Substitutions in a nanobody against MTH_191

The target is the putative glutamine amidotransferase MTH_191 from Methanothermobacter thermautotrophicus.

Target sequence: CGIAGVVYKDGKLHSVGADMTRMLHALQHRGPDSAGFAIYGGLGLEENDYLLNIEVKDKPGLLDMVKETVELVSPIGSDEVIPSVENHIIYRCRITLESFSQLKPLIMDIDSIDDVIVLNGSHSFEMIKDVGSVLEIADRYDTWSKKGTHAIGHTRFSTESIVDRYHAHPFQSYIIPDITVVHNGQITNYWKIREPLERKGHIFETNNDTECIVHYVADKLASGYSLEEALEQSVKDMDGPFSYIVGTPQGVGIAKDQLGLRPGVMAENDEVFAVASEEVSLREVMDTSEVEQISPGEVRVYEI

Starting nanobody, numbered sequentially along the chain: EVQLVESGGGLVQPGGSLRLSCAASGSIFSIYAMAWYRQAPGKGRELVAGISSGGSTSYADSVKGRFTISRDNAKNTLYLQMNSLRPEDTAVYYCTARIWEQTGYFDYWGQGTLVTVSS

Modelled complex:
């Protein structure tokens, strides 16, 4: 598994989709499994607009049911259908809600339709996640053309497991808007972390330990912690070998376990901050001799 | 935009109690979190307690069981009830609000209110 992040310091639109595609491809060493992107800053949505990202089995009438369900709550703005593998399409549509609090209930209504899974809903970032190689996914979604201010990404490969789109990284929490996480490693005490979050009303959709991370970070942010404080506390509370990158509308944060057992490097120049599991990935977006290893227990936050 | 005004600080003896208030005004409809921070002389700011828009609370270990954060959404007011005060609680206390504005979060800070705990 590999994770990567890139941030342009000037806060302007750059080819972060192309950057992340090259970074993830450099991390992909064996046959395809899955890849995922969170690309921030380029959607240009009006206030109260959201982009829904929905996996729909490719069968007659089902997409129409999805559209009808959405239209009970919001007219559909621009939309598109992206053919995917395994007899599925990806339906993406722009909607308008009265407030952010309406988003999760709508997602749950759409999810109640058999053979339909909402992959995410968001305002400030575009989520792209699918099964296949990085290059196959990049061609399918045209990640090469995506602009933004910052992006995070994940790639995984295995010869032995079935992977679906919903369990690919990034993971997202809906307690506050637009928080995502990509992760490499294992949280060995995730049940201890998860139980208190469930008591507070966090709804977990999977048993994946990465989902635990995104809910934890979002919970701390919703409780008034700065991103840096949230990440510092996570390193104290979470056990196991892990490295993760959190995406927010303002930037990224990186955290590594106190033992520092997962690989990670970062570098920074006047224009760009980048982080990756391996140096070969980082060098796709930066030509520098000053590459830092991420230290055991290190937290780093870059906000634009 | 948003203005935060703290009140209720003062001098109190060890073991005493104070109640801090923070009035929020302005464009307040998208407040996602409110919190109290404090800064003792010569030290950095530290989170004391936070409360989410849904009412979920959190506390620093040093104040658990002694301090209670609450909010009154009708009055747009945040409170901190401080009981069993200790000299180490002496600090300037700041109210904060995390607000969604357009495509991002912004943290607003009050000017602070001084709490002194001494005999």
């Amino acid at each position: 598994c590999g994770i990567a992040g890139v941030v342009y310091k000037d806060g302007k639109l750059h080819s972060v989709g192309a950057d992340m595609t090259r970074m993830l491809h450099a991390l992909q060493h064996r046959g395809p499994d899955s890849a995922g992107f969170a690309i921030y800053g380029g959607l240009g949505l009006e206030e109260n607009d959201y982009l829904l990202n929905i996996e729909v089995k490719d069968k007659p009438g089902l997409l129409d049911m999805v559209k009808e369900t959405v239209e009970l709550v919001s007219p559909i703005g621009s939309d598109e259908v992206i053919p995917s593998v395994e007899n599925h399409i990806i339906y993406r549509c722009r909607i308008t809600l009265e407030s952010f609090s309406q988003l999760k209930p709508l997602i749950m209504d759409i999810d109640s339709i058999d053979d339909v899974i909402v992959l995410n809903g968001s305002h400030s970032f575009e989520m792209i996640k699918d099964v296949g190689s990085v290059l196959e996914i990049a061609d399918r979604y045209d990640t090469w053309s995506k602009k933004g201010t910052h992006a995070i990404g994940h790639t995984r490969f295995s010869t032995e497991s079935i992977v679906d789109r919903y369990h690919a990284h990034p993971f997202q929490s809906y307690i506050i808007p637009d928080i995502t996480v990509v992760h490499n490693g294992q949280i060995t005490n995730y049940w201890k972390i998860r139980e208190p979050l469930e008591r507070k009303g966090h709804i977990f959709e999977t048993n994946n330990d990465t989902e635990c991370i995104v809910h934890y970070v979002a919970d701390k942010l919703a409780s008034g912690y700065s991103l840096e404080e949230a990440l510092e506390q996570s390193v104290k509370d979470m056990d196991g070998p892990f490295s993760y990158i959190v995406g927010t509308p303002q930037g990224v944060g990186i955290a590594k376990d106190q033992l520092g057992l997962r690989p990670g490097v970062m570098a920074e120049n006047d224009e760009v901050f980048a982080v990756a599991s391996e140096e070969v990935s980082l060098r796709e977006v930066m030509d520098t001799s000053e590459v830092e290893q991420i230290s055991p227990g290190e937290v780093r936050v870059y906000e634009i | 935009e948003v203005q935060l005004v703290e009140s209720g600080g003062g001098l109190v003896q060890p073991g005493g109690s104070l109640r801090l208030s923070c009035a929020a005004s302005g464009s307040i409809f998208s407040i996602y979190a409110m919190a109290w921070y404090r800064q003792a002389p010569g030290k950095g700011r530290e989170l004391v307690a936070g409360i989410s828009s849904g009412g979920s609370t959190s506390y620093a270990d040093s104040v658990k069981g002694r301090f209670t954060i609450s909010r009154d959404n009708a009055k747009n007011t945040l409170y901190l009830q401080m009981n069993s005060l200790r000299p180490e609680d002496t600090a300037v206390y700041y109210c904060t609000a995390r607000i969604w504005e357009q495509t991002g979060y912004f943290d607003y800070w009050g000017q602070g209110t001084l709490v002194t705990v001494s005999s």

Every structure and every statement about binding here comes from computation, not from experiment.

Step 1 applies Thr96→Ala + Ile99→Tyr + Phe106→Arg to the starting design, the initial reference. None of these CDR3 residues touches the target steadily. Predicted binding is greatly reduced. The variant cannot be placed reliably, so contacts cannot explain the loss, and the reference stays.

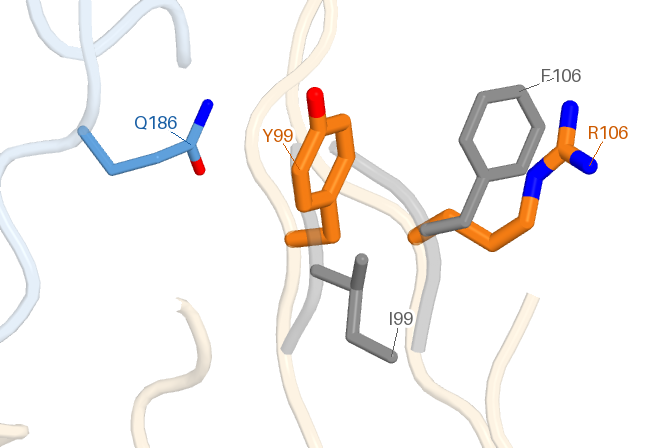
Ile99→Tyr + Phe106→Arg with target Gln186, the old binder laid onto the new pose, with old side chains gray, new ones orange and target residues blue. The close-ups each come from a single predicted structure, whose polar contacts are dashed; the text counts only contacts that most of the models share.

Step 2 is Thr96→Ala + Trp100→Phe. Thr96 has no lasting contact, while Trp100, also in CDR3, rests against target His123, Pro177 and Pro249. The variant is expected to be a much weaker binder. Its pose is uncertain; perhaps the smaller ring cannot cover the surface that the indole does, though the substitution is not tested alone.

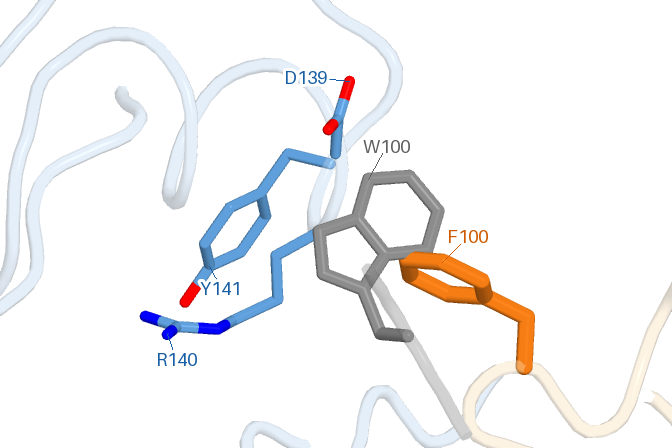
Trp100→Phe, overlaid in the new pose, with target Asp139, Arg140 and Tyr141.

Step 3 tries Thr96→Ala + Tyr105→Trp. In CDR3, Tyr105 lies against target Ile176, Ile179 and Pro249, and its backbone hydrogen-bonds to Gln250. Predicted binding is probably reduced. No dependable pose emerges to show whether the larger ring fits, and the pair is dropped.

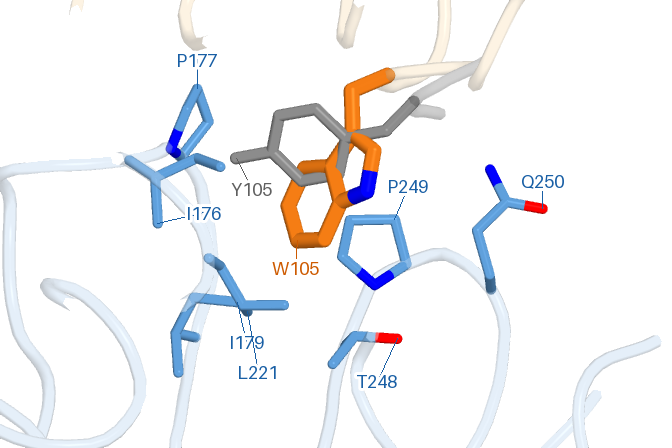
Tyr105→Trp among target residues including Ile176, Ile179, Pro249 and Gln250.

Step 4 makes Ser53→Thr + Glu101→Thr, at CDR2 and CDR3 positions without steady contacts. The pair is predicted to be beneficial, and this design becomes the reference. Thr53 grazes target Ala222, and Thr101 grazes target Pro177 and Pro249. The pose shifts: binder Ser58 meets target Tyr225, and binder Arg98 reaches target Ser226 and the Gly224 backbone, while binder Tyr32 leaves target Phe100, Ile176 and Pro177. Removing a charge beside nonpolar prolines may help, but either substitution could be responsible.

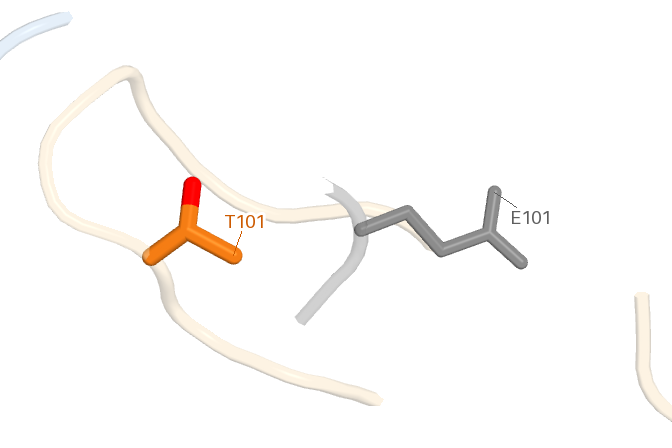
Glu101→Thr, overlaid in the new pose, with no target residue near enough to draw.

Step 5 combines Ala35→Asn + Ile51→Gln + Ser58→Val + Trp100→Tyr + Tyr105→His. Ala35 brushes target Gly224, Ile51 shares a backbone hydrogen bond with target Ser223, and Ser58 touches target Tyr225. Trp100 sits among target Ile176, Pro177, Ile179, Leu221 and Thr248, hydrogen-bonding to the Pro177 backbone, and Tyr105 holds target Gln250. Together the substitutions are expected to hurt badly. With many contacts altered and no trustworthy pose, the cause cannot be assigned.

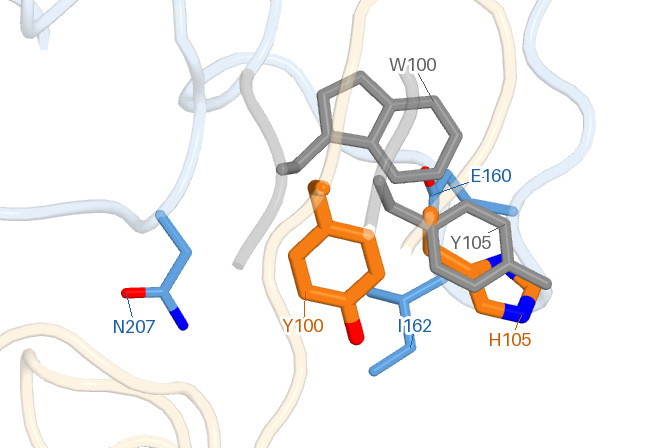
Trp100→Tyr + Tyr105→His, overlaid in the new pose, with target Glu160, Ile162 and Asn207.

Step 6 combines Thr53→Ser + Ser58→Asp + Thr96→Ala + Gln102→His + Thr103→Ser. Ser58 in CDR2 touches target Tyr225. Gln102 in CDR3 hydrogen-bonds to target Tyr50, His123 and the Glu47 backbone. Thr53 skims target Ala222, Thr103 skims target Pro249 and Gln250, and Thr96 has no steady partner. Predicted binding is improved, and all five substitutions enter the reference.

Asp58 forms a salt bridge with target Lys220 and adds a hydrogen bond to Tyr225. His102 still lies against target Tyr50, His123 and Pro177 but keeps only the Tyr50 hydrogen bond. Contacts at the other three positions are unchanged. The new charge pair is a plausible source of the gain, though it is not isolated.

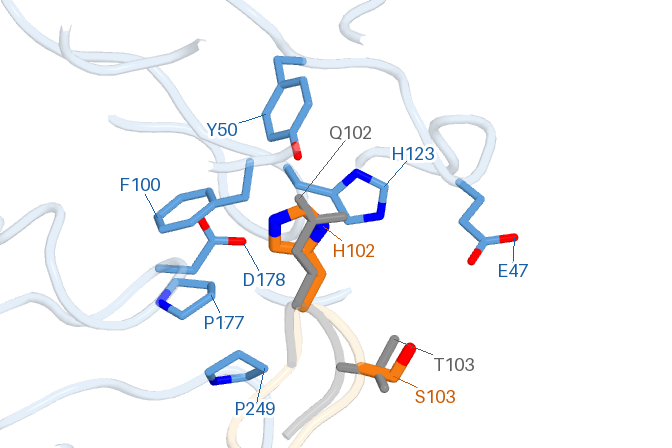
Gln102→His + Thr103→Ser with target residues including Tyr50, His123, Pro177 and Pro249.

Step 7 is Ala33→Ile + Ser53→Thr. Ala33 in CDR1 lightly touches the target stretch from Leu221 to Gly224, and Ser53 brushes target Ala222. The result is expected to be a weaker binder. Ile33 presses on target Ala222 and Ser223, and Thr53 loses contact. Binder Ile51 gives up its backbone bond to target Ser223, and binder Arg98 its salt bridge to target Glu229. The bulkier isoleucine may nudge the nanobody away from this helix end.

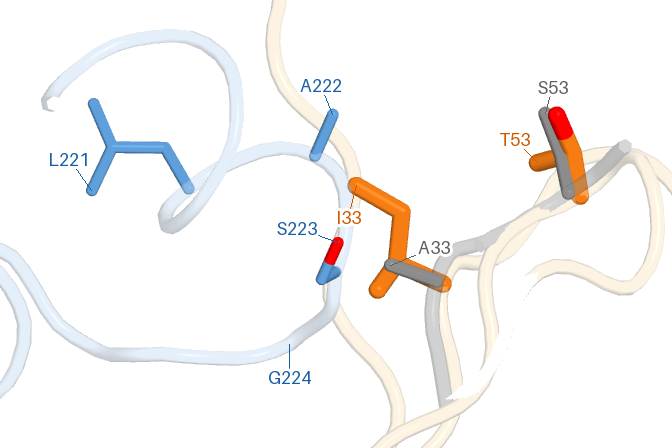
Ala33→Ile + Ser53→Thr beside target Leu221, Ala222, Ser223 and Gly224.

Step 8 tries Ile31→Ser + Asp58→Asn + Phe106→Ser. Of these, only Asp58 engages the target, at Lys220 and Tyr225. The set is predicted to be deleterious. Asn58 hydrogen-bonds to target Lys220 and Ser223, but a neutral amide cannot keep the salt bridge. That loss may matter, as may either serine.

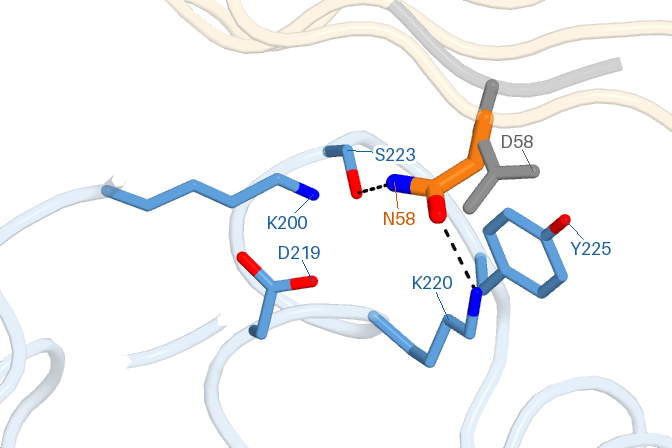
Asp58→Asn with target Lys200, Asp219, Lys220, Ser223 and Tyr225.

Step 9 repeats Asp58→Asn + Phe106→Ser with Ile31 retained, again replacing the partner of target Lys220 and a phenylalanine without steady contacts. Predicted binding is reduced, so the loss does not require Ile31→Ser. Asn58 hydrogen-bonds to target Lys200, Asp219, Lys220 and Ser223, which apparently fails to offset the missing charge, the missing ring, or both.

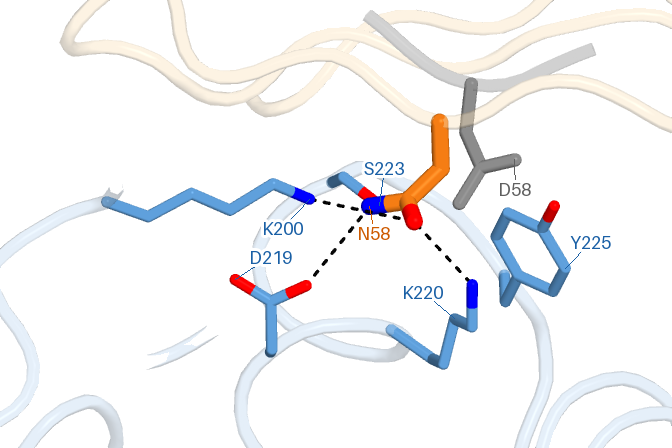
Asp58→Asn surrounded by target Lys200, Asp219, Lys220, Ser223 and Tyr225.

Step 10 makes Gly50→His + Arg98→Ser + Gly104→Thr. Arg98 hydrogen-bonds to the target Gly224 backbone, touches Ser226 and pairs with Glu229. Gly50 just reaches target Ser223, and Gly104 target Pro249 and Gln250. This variant is expected to be a far weaker binder. It has no reliable pose; losing the arginine and crowding the glycine sites are both possible causes.

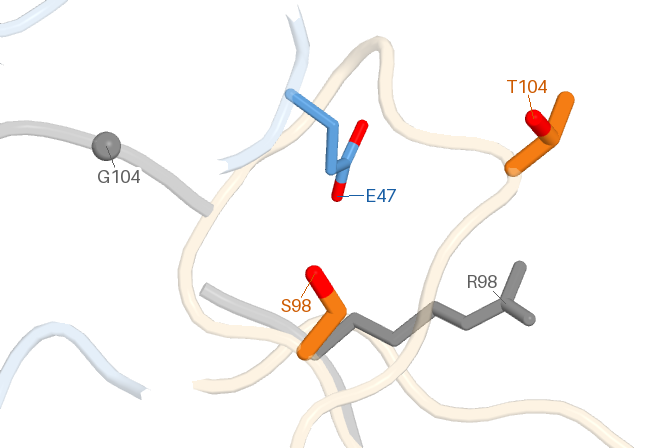
Arg98→Ser + Gly104→Thr, overlaid in the new pose, with target Glu47.

Step 11 changes CDR1 with Ile31→Asp + Ala35→Ser. Ile31 has no steady contact, and Ala35 brushes target Gly224. The pair is expected to help and joins the reference. Asp31 finds no partner either, and Ser35 keeps the same light touch. Binder Arg98 and Tyr105 gain packing against target Tyr225 and Gln250, respectively. Meanwhile Arg98 loses its salt bridge to target Glu229, and binder Trp100 leaves target Ile179 and Thr248. These mixed changes do not clearly explain the gain.

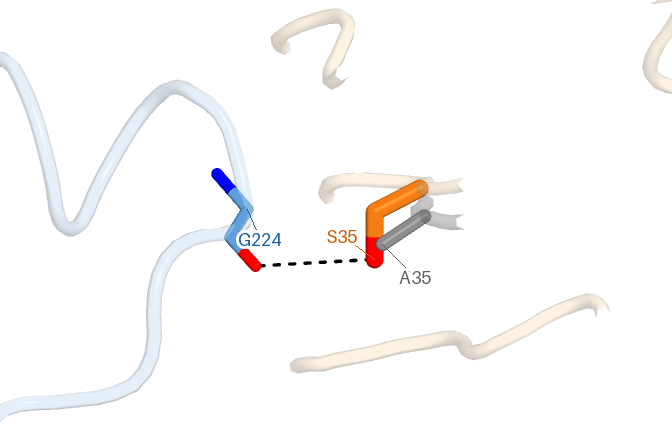
Ala35→Ser beside target Gly224.

Step 12 tests Asp58→Glu alone. Asp58 now bridges target Lys200 and Lys220 and hydrogen-bonds to Tyr225, with the like-charged Asp219 nearby. Predicted binding is essentially unchanged, and the reference keeps aspartate. Glu58 retains both salt bridges but lacks the hydrogen bond, suggesting that this site tolerates either length of acidic side chain.

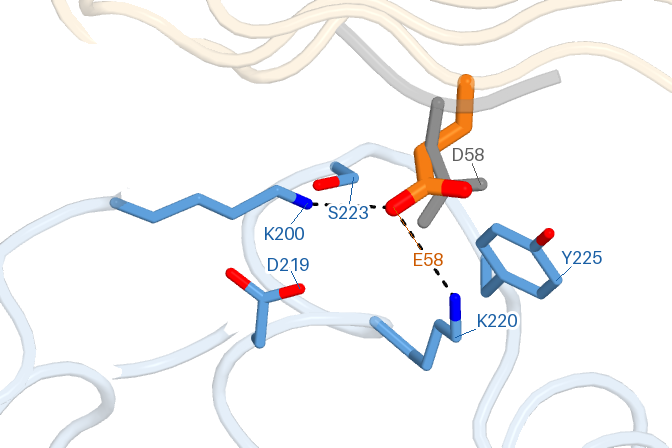
Asp58→Glu with target Lys200, Asp219, Lys220, Ser223 and Tyr225.

Step 13 is Ile28→Thr + Ala33→Ile + Asp58→Glu. Ile28 in CDR1 has no steady partner, Ala33 skims target Leu221 through Gly224, and Asp58 pairs with the two target lysines. The combination is predicted to be strongly deleterious. Glu58 keeps the salt bridges, and Thr28 stays out of contact. Ile33 again presses on target Ala222 and Ser223, binder Ile51 again loses its backbone bond, and framework Tyr37 parts from target Glu229. Since Glu58 alone is neutral, bulk at position 33 is the likely problem, although Thr28 may contribute.

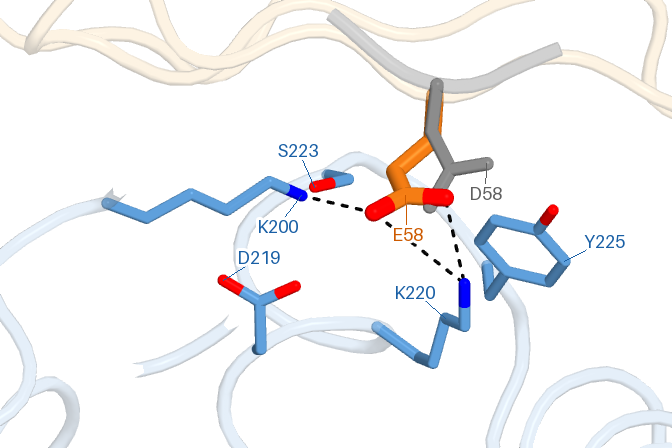
Asp58→Glu amid target Lys200, Asp219, Lys220, Ser223 and Tyr225.

Step 14 isolates Phe106→Ser, at a position with no steady target contact. The substitution is expected to hurt. Ser106 makes no contact either, yet binder Ile51 loses its bond to target Ser223, and binder Arg98 moves its hydrogen bond from the target Gly224 backbone to that of Leu221. The phenylalanine may support the shape of CDR3. Its removal could also account for steps 8 and 9, leaving the cost of Asn58 unresolved.

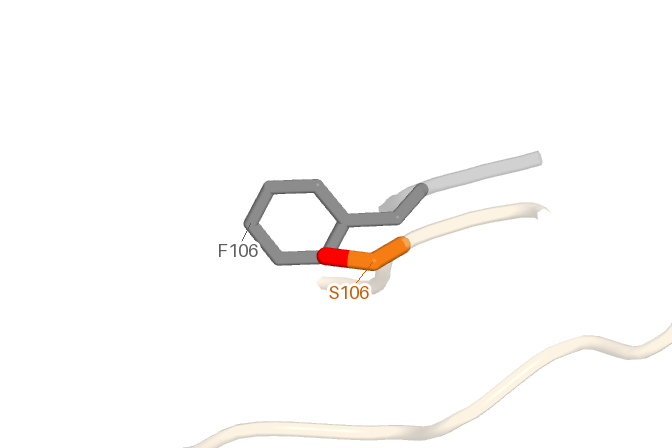
Phe106→Ser, with no target residue near enough to draw.

The best design is the reference from step 11, carrying Ile31→Asp + Ala35→Ser + Ser58→Asp + Thr96→Ala + Glu101→Thr + Gln102→His + Thr103→Ser. It is expected to be a much stronger binder than the start, with moderate confidence in the modelled interface.

Final sequence: EVQLVESGGGLVQPGGSLRLSCAASGSIFSDYAMSWYRQAPGKGRELVAGISSGGSTDYADSVKGRFTISRDNAKNTLYLQMNSLRPEDTAVYYCAARIWTHSGYFDYWGQGTLVTVSS

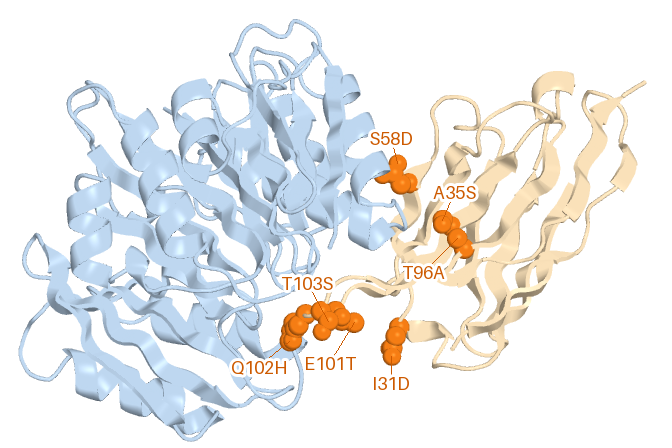
The final complex, with the target pale blue, the binder pale orange and side chains that differ from the start as orange spheres.

The predictions favor a binder that holds two neighboring patches. Around target Lys220 to Glu229, they favor an acidic residue at binder position 58, facing target Lys200 and Lys220. Binder Arg98 bonds to the target Gly224 backbone, framework Tyr37 and Leu47 meet target Glu229 and Tyr225, and the binder Ile51 backbone pairs with that of target Ser223. On the other patch they favor rings in CDR3: Trp100 against target Ile176 and Leu221, His102 against target Tyr50, His123 and Pro177, and Tyr105 at target Gln250.

They also favor keeping binder position 33 small and retaining Phe106, even though it has no steady target contact. Replacing binder Arg98 or shrinking Trp100 looks best avoided, although that evidence comes only from combined substitutions.